User: The target is a bacterial isochorismatase-like domain-containing protein: MDSKKELSALIIIDMQRGFLEQGYPLYCGNEARRVIAPIRKLIERELKAGSGLFFTTDLHDPDDKEFEIFPAHCIRGSVEAQIIPELVGYTAAGIVIEKQRYSAFFATDLEEHLTDLKPQKLILCGVCTDICVLHTAADARNRDYPIEIFTDCVASFDQDAHRFALRHMKKILGVRISEKEKL

The starting design is a 68-residue minibinder: GDDDDGDDNTPEKRRIRAMLKEALAHIEALTAEYQRLKADGKDPKRKKEVRKELQRALKYARGLFAKL

Here is the predicted structure of the unmutated complex.
Amino acid sequence: MDSKKELSALIIIDMQRGFLEQGYPLYCGNEARRVIAPIRKLIERELKAGSGLFFTTDLHDPDDKEFEIFPAHCIRGSVEAQIIPELVGYTAAGIVIEKQRYSAFFATDLEEHLTDLKPQKLILCGVCTDICVLHTAADARNRDYPIEIFTDCVASFDQDAHRFALRHMKKILGVRISEKEKL
Amino acid sequence: GDDDDGDDNTPEKRRIRAMLKEALAHIEALTAEYQRLKADGKDPKRKKEVRKELQRALKYARGLFAKL
Repeated sequence: MDSKKELSALIIIDMQRGFLEQGYPLYCGNEARRVIAPIRKLIERELKAGSGLFFTTDLHDPDDKEFEIFPAHCIRGSVEAQIIPELVGYTAAGIVIEKQRYSAFFATDLEEHLTDLKPQKLILCGVCTDICVLHTAADARNRDYPIEIFTDCVASFDQDAHRFALRHMKKILGVRISEKEKL
Repeated sequence: GDDDDGDDNTPEKRRIRAMLKEALAHIEALTAEYQRLKADGKDPKRKKEVRKELQRALKYARGLFAKL
């Protein structure tokens, strides 16, 4: 048997209405919306490959201490917290990881699911590059997962922070950074 | 390109969609049970069993999605 496929876990980070739709306090802007179509293509590619899908949601209670440094956002039960309509249909094929902090590993069962799946690598996409993506990548690195990120599938509202985070992930965390049109 | 993108109602695709509908209903039930067991915290052995069954059900559903 000569054929083999690399088994991946695709982790789609915080693609929620509060970050991707106008009118919410932490809306990431029109540039962030440009990642939606490439992310959808990436999901479809990975589904066909048999990869595991994980959708993370930033999901807070109203008294969350994080609101001492951020505006209140993505409160449990709100429209703001919902995964965007362009992607929500794919969640039936994956697992939703609810988190209250930046890293998708922190105080969640993501690692238990990944231990069951045994992926050869993690592919991270979503928002924001310098916050939840970066912190998730750091925790994945600490667990020795190979990590890949496609530059057209991550975004932030701060372009300088976005560029720094990509350089940092590449040089310090060993993340494979792949350019546009590589999907 | 001789693919018939406008005919999603072939007998084979109807059969796959029926299987997928059952698989997604099973996944939904397993997800609800997993979340209940996680919140309850009283049966870690059963929680682990349901998590593994959920992973198998998801793998099956991904195979069906790939055929559509």

Where does it sit?

Advisor: Its two helices lie across a site running from the target's L47, K48 and G50 to G52 loop, over a largely nonpolar patch from A92 to I95, to a helix bearing D109, E112, H113 and D116. All structures and changes in binding here are computed, not measured.

User: On binder helix 2, Q55 rests against the target's D116, and L58 against its A93, G94 and I95. What does Q55M+L58M do?

Advisor: Predicted affinity falls sharply, and no reliable pose emerges. Flexible methionine may fit the patch less well than leucine, but the two mutations cannot be judged separately.

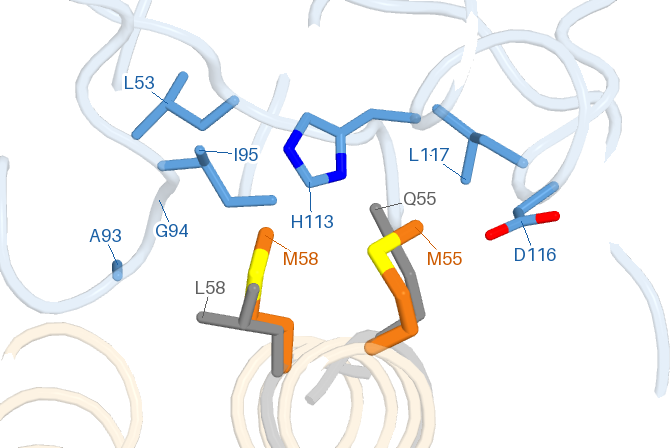
Q55M+L58M near the target's A93, I95 and D116, with old side chains gray, new ones orange and target residues blue. In every panel, a dashed line is a polar contact in that particular model; some don't hold up in repeat predictions, and the text doesn't count them.

User: Binder K52, also on helix 2, has no lasting contact with the target. What about K52R?

Advisor: It ranks about the same, so the start remains the baseline. Arginine keeps the charge and likewise finds no steady partner.

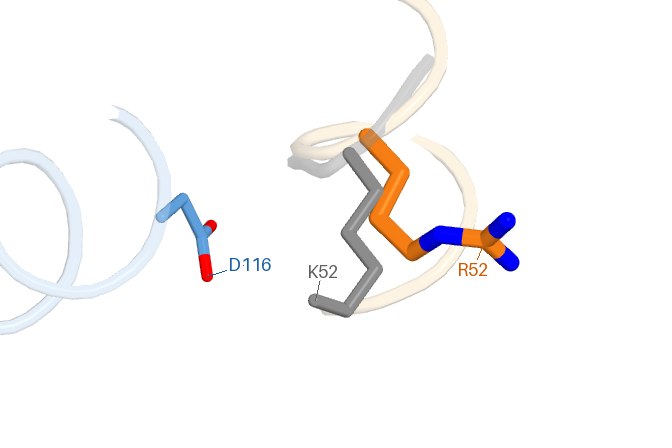
K52R with the target's D116.

User: Y34, on binder helix 1, hydrogen-bonds to the target's D109 and lies against its H113. How does Y34N fare?

Advisor: Computed binding goes far down, leaving the binder's placement uncertain. Asparagine is probably too short to replace either contact.

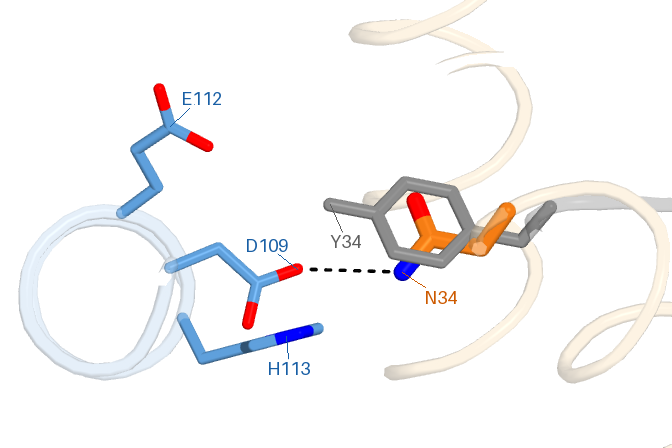
Y34N beside the target's D109, E112 and H113.

User: And L58S, at the leucine covering the target's A93 to I95?

Advisor: The variant ranks far worse and has no dependable pose. A small, polar serine likely leaves that nonpolar surface uncovered.

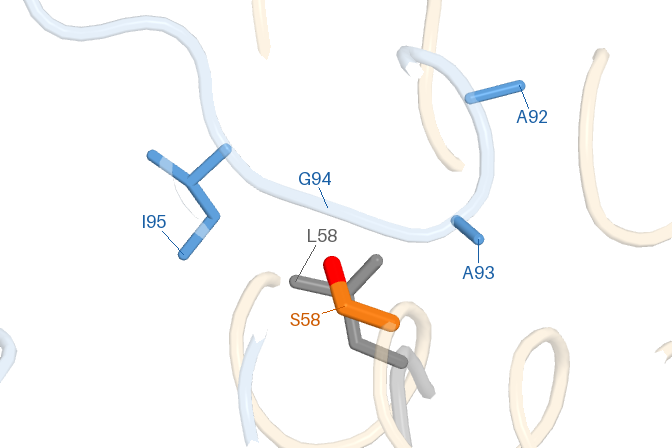
L58S with target residues A92 to I95.

User: Q55F+L58Q again changes the residues touching the target's D116 and A93 to I95. What happens?

Advisor: Predicted affinity falls. Binder F55 lies against the target's D116 and L117, while Q58 touches I95 and hydrogen-bonds to the G94 backbone. These contacts may not repay the loss of leucine's nonpolar packing, though either mutation could be responsible.

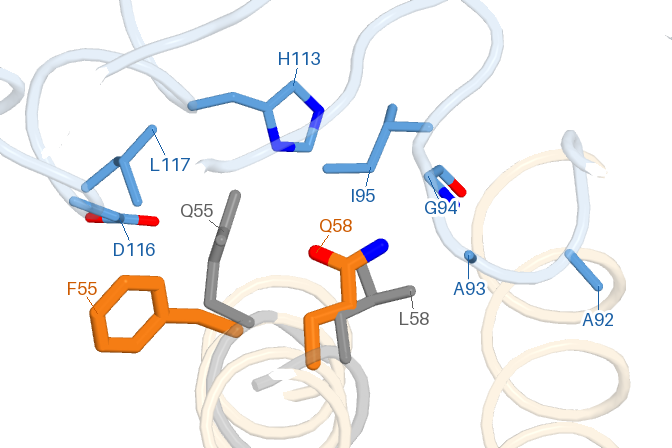
Q55F+L58Q near the target's G94, I95, D116 and L117.

User: R51, on binder helix 2, forms salt bridges with the target's E112 and D116 and leans on its H113. What does R51T give?

Advisor: A large drop in computed binding, with no trustworthy pose. Threonine presumably lacks both the reach and the charge for those carboxylates.

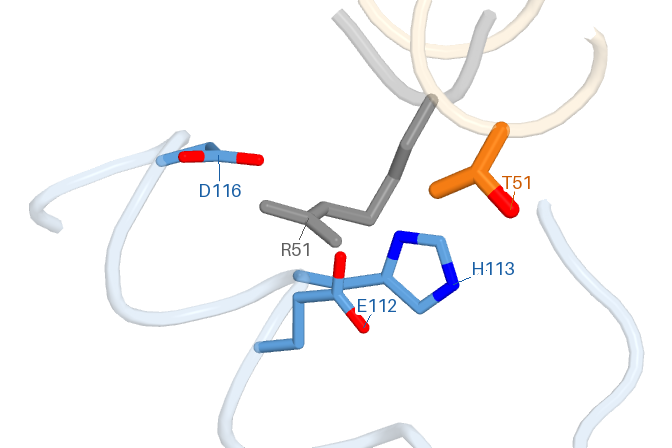
R51T beside the target's E112, H113 and D116.

User: Y34F removes the hydroxyl from the tyrosine that meets the target's D109 and H113. How does it rank?

Advisor: Worse, though less severely than Y34N, and its pose is uncertain. This suggests that the hydroxyl's bond to D109 matters and that the ring contributes something of its own.

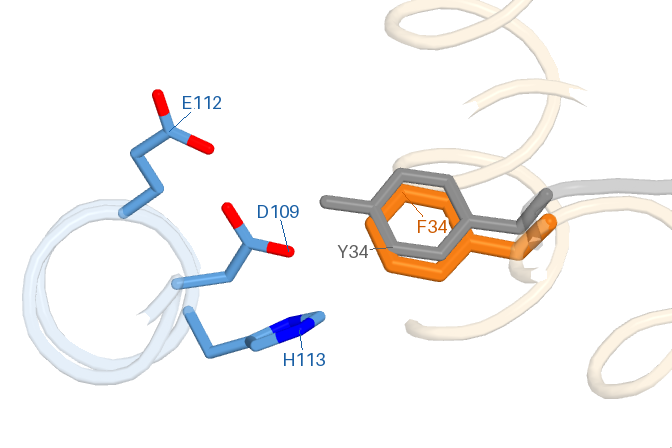
Y34F with the target's D109 and H113.

User: What about R51D, at the arginine paired with the target's E112 and D116?

Advisor: Predicted affinity falls steeply, and the binder cannot be placed reliably. Aspartate removes the salt bridges and probably repels both acidic residues.

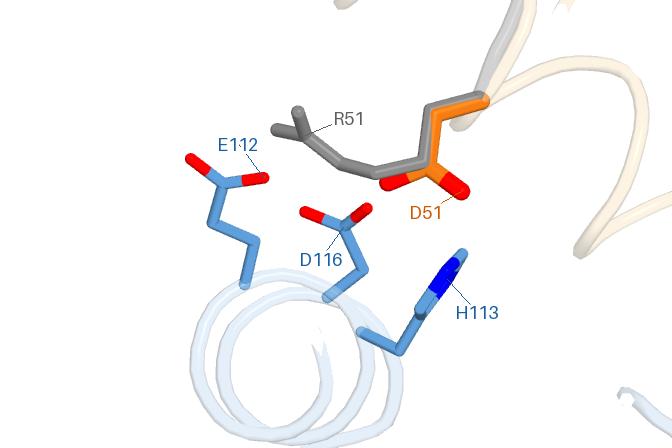
R51D laid onto the earlier design's pose, near the target's E112, H113 and D116.

User: Y34D+L58Y alters the contacts with the target's D109 and H113 and with its A93 to I95. What is the result?

Advisor: It ranks far worse, without a clear pose. Aspartate may repel D109 and tyrosine may crowd the patch, but their shares are unknown.

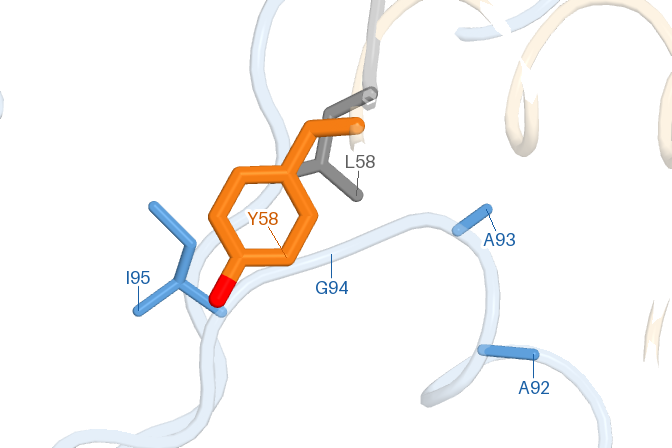
L58Y with target residues A92 to I95.

User: F65, near the end of binder helix 2, touches the target's A93. What does F65Y do?

Advisor: Computed binding goes up, and this variant becomes the baseline. Y65 keeps the A93 contact and also reaches the target's L47, so the slightly longer side chain likely covers this edge of the site more fully.

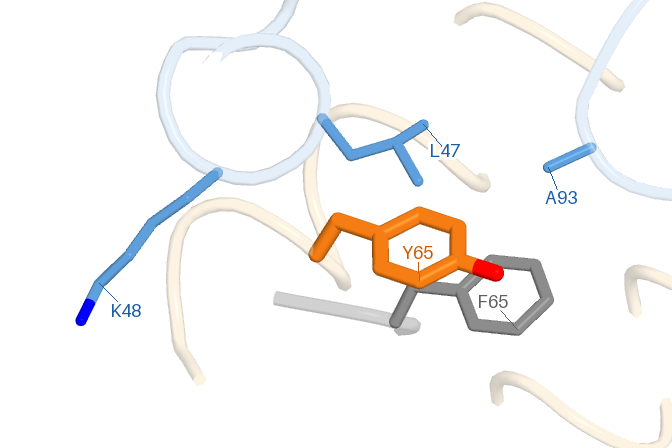
F65Y beside the target's L47, K48 and A93.

User: In this baseline, L24 on binder helix 1 sits against the target's A92 and A93. And L24N?

Advisor: Predicted affinity falls a long way. N24 touches only A92, and binder L58 also loses A93, although binder Q55 gains a hydrogen bond to the target's H113. The alanines' methyl groups probably suit leucine better than a polar amide.

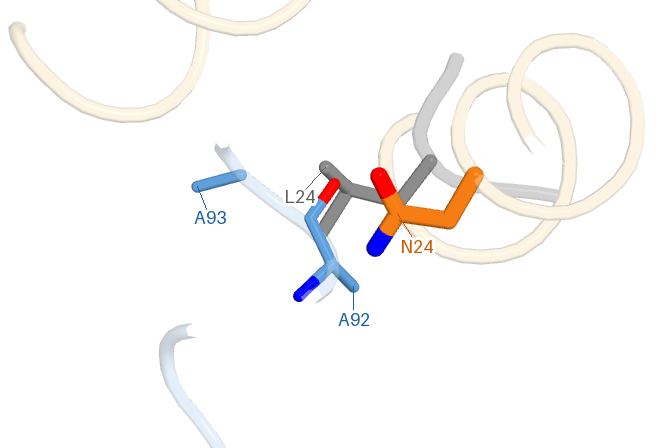
L24N with the target's A92 and A93.

User: Binder Q55 in the baseline hydrogen-bonds to the backbone of the target's H113 and touches its D116. How does Q55H compare?

Advisor: It ranks better and is carried forward. H55 hydrogen-bonds to H113 and lies against both H113 and D116. Binder R51 gains packing against the target's D116 and binder L54 against its I95, while binder L24 loses A93. The imidazole ring may seat helix 2 more snugly while preserving a polar link.

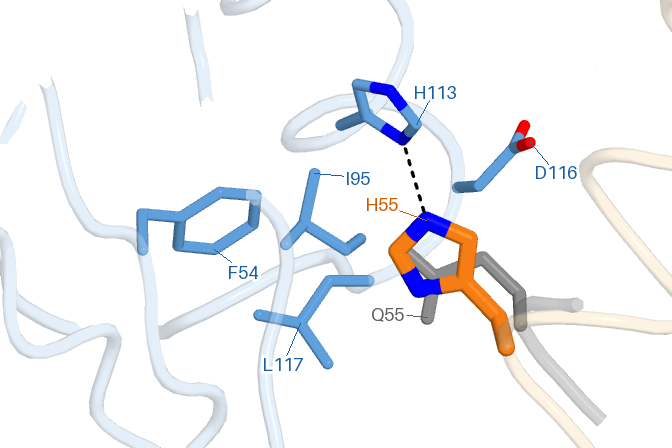
Q55H near the target's I95, H113 and D116.

User: On binder helix 1, I27 only grazes the target's A92, and E28 has no steady partner. What comes of I27V+E28A?

Advisor: Predicted affinity rises, and both mutations join the baseline. V27 still just brushes A92, and A28 makes no lasting contact. Binder L24 regains the target's A93, while binder L58 loses G94. These contacts do not clearly explain the gain, and neither mutation can be credited alone.

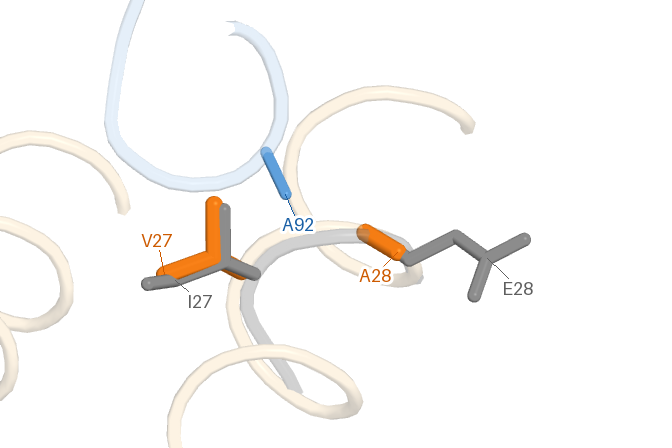
I27V+E28A with the target's A92.

User: Binder Y34 still meets the target's D109 and H113. What does Y34S do?

Advisor: Computed binding goes down heavily. S34 has no stable contact, and a new salt bridge from binder K47 to the target's D109 does not make up the difference. Serine has a hydroxyl but apparently cannot deliver it across the gap.

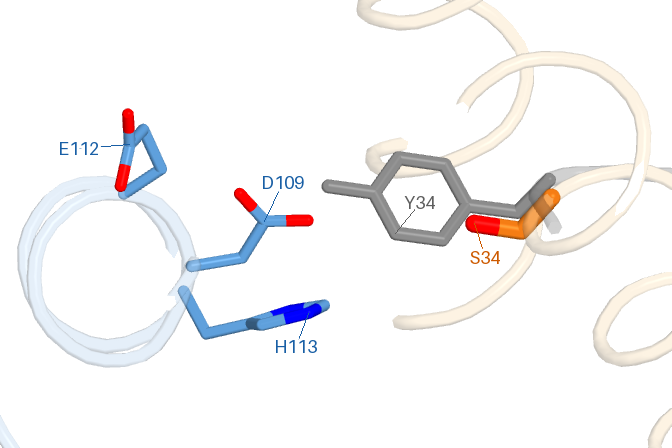
Y34S beside the target's D109, E112 and H113.

User: On binder helix 2, K59 lightly brushes the target's D2, and A66 rests on its K48. How about K59E+A66Y?

Advisor: That variant ranks worse. E59 has no steady partner, and Y66 only skims K48. Tyrosine may be too bulky to sit where alanine does, though the charge reversal could also contribute.

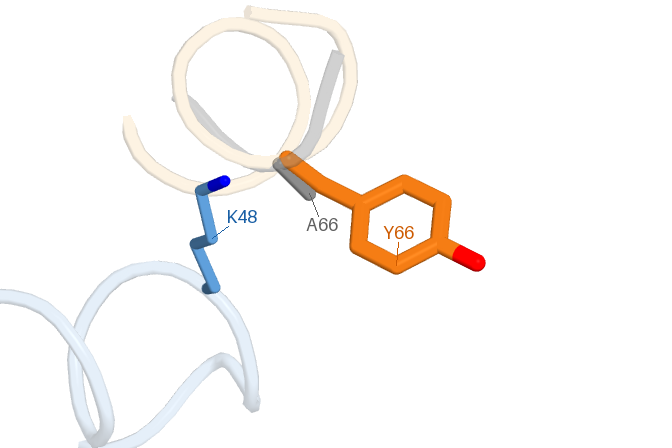
A66Y with the target's K48.

User: Binder R51 now lies along the target's E112, H113 and D116, with both salt bridges intact. What follows from R51Y?

Advisor: Predicted affinity falls greatly. Y51 still touches all three and hydrogen-bonds to D116 and the E112 backbone, but the salt bridges are gone. Binder L54, H55 and R62 lose their packing against the target's I95, D116 and G52 respectively, while binder L58 regains G94. Neutral hydrogen bonds seem a poor substitute for positive charge here.

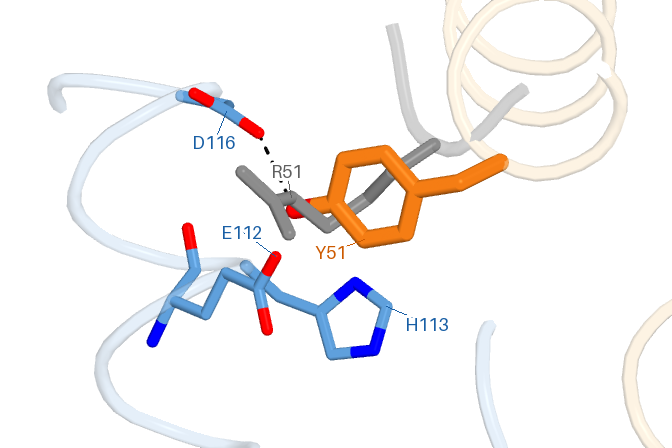
R51Y beside the target's E112, H113 and D116.

User: V27F+R51N changes the valine grazing the target's A92 and the arginine bridging its E112 and D116. Where does it rank?

Advisor: Far worse, with no reliable placement. Losing the charge is a likely cause, in line with the other R51 variants, but the bulk of F27 is not tested separately.

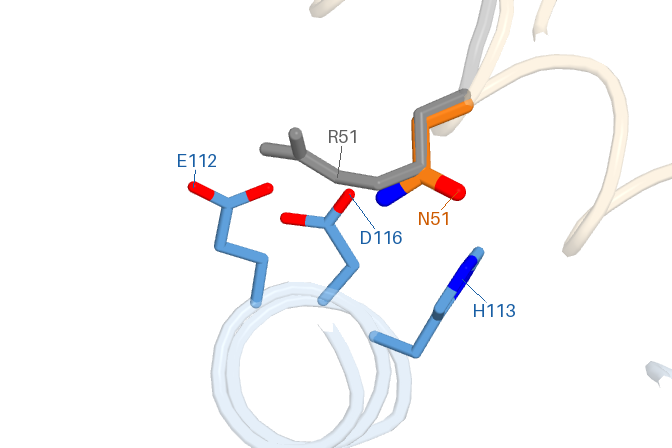
R51N laid onto the earlier design's pose, near the target's E112, H113 and D116.

User: Which design is best overall?

Advisor: The one carrying I27V+E28A+Q55H+F65Y, which ranks far better than the start and has a confidently predicted interface. Its sequence is: GDDDDGDDNTPEKRRIRAMLKEALAHVAALTAEYQRLKADGKDPKRKKEVRKELHRALKYARGLYAKL

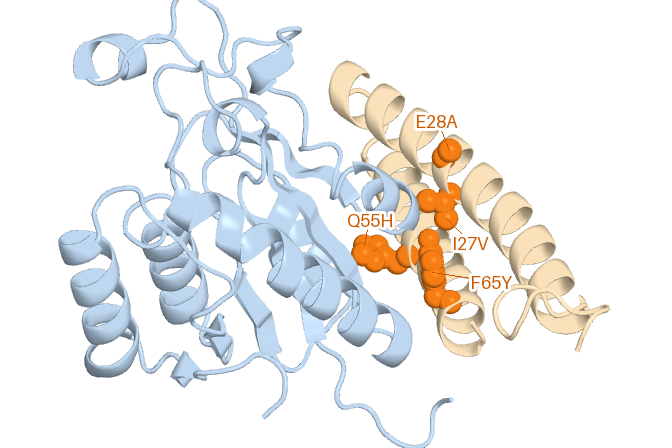
The final complex, with the target pale blue, the binder pale orange and side chains that differ from the start as orange spheres.

User: What does this target want from a binder?

Advisor: Against the target's acidic helix, the predictions favor a long, positive side chain at binder position 51, where arginine pairs with E112 and D116. They favor tyrosine at 34, with its ring on H113 and its hydroxyl at D109, and histidine at 55, which both packs and hydrogen-bonds.

Over the target's A92 to I95 patch, they favor leucines at binder positions 24 and 58, with tyrosine at 65 extending to the target's L47. The smaller binder residues V27 and A28 are favored as a pair. Binder K38, L54 and R62 meet the target's D109, I95 and G50 to G52 loop respectively, but no variant tests them.

The predictions argue against removing or reversing the charge at binder position 51, shortening Y34 or dropping its hydroxyl, and placing small polar residues at 24 or 58. More tentatively, they favor keeping position 66 small.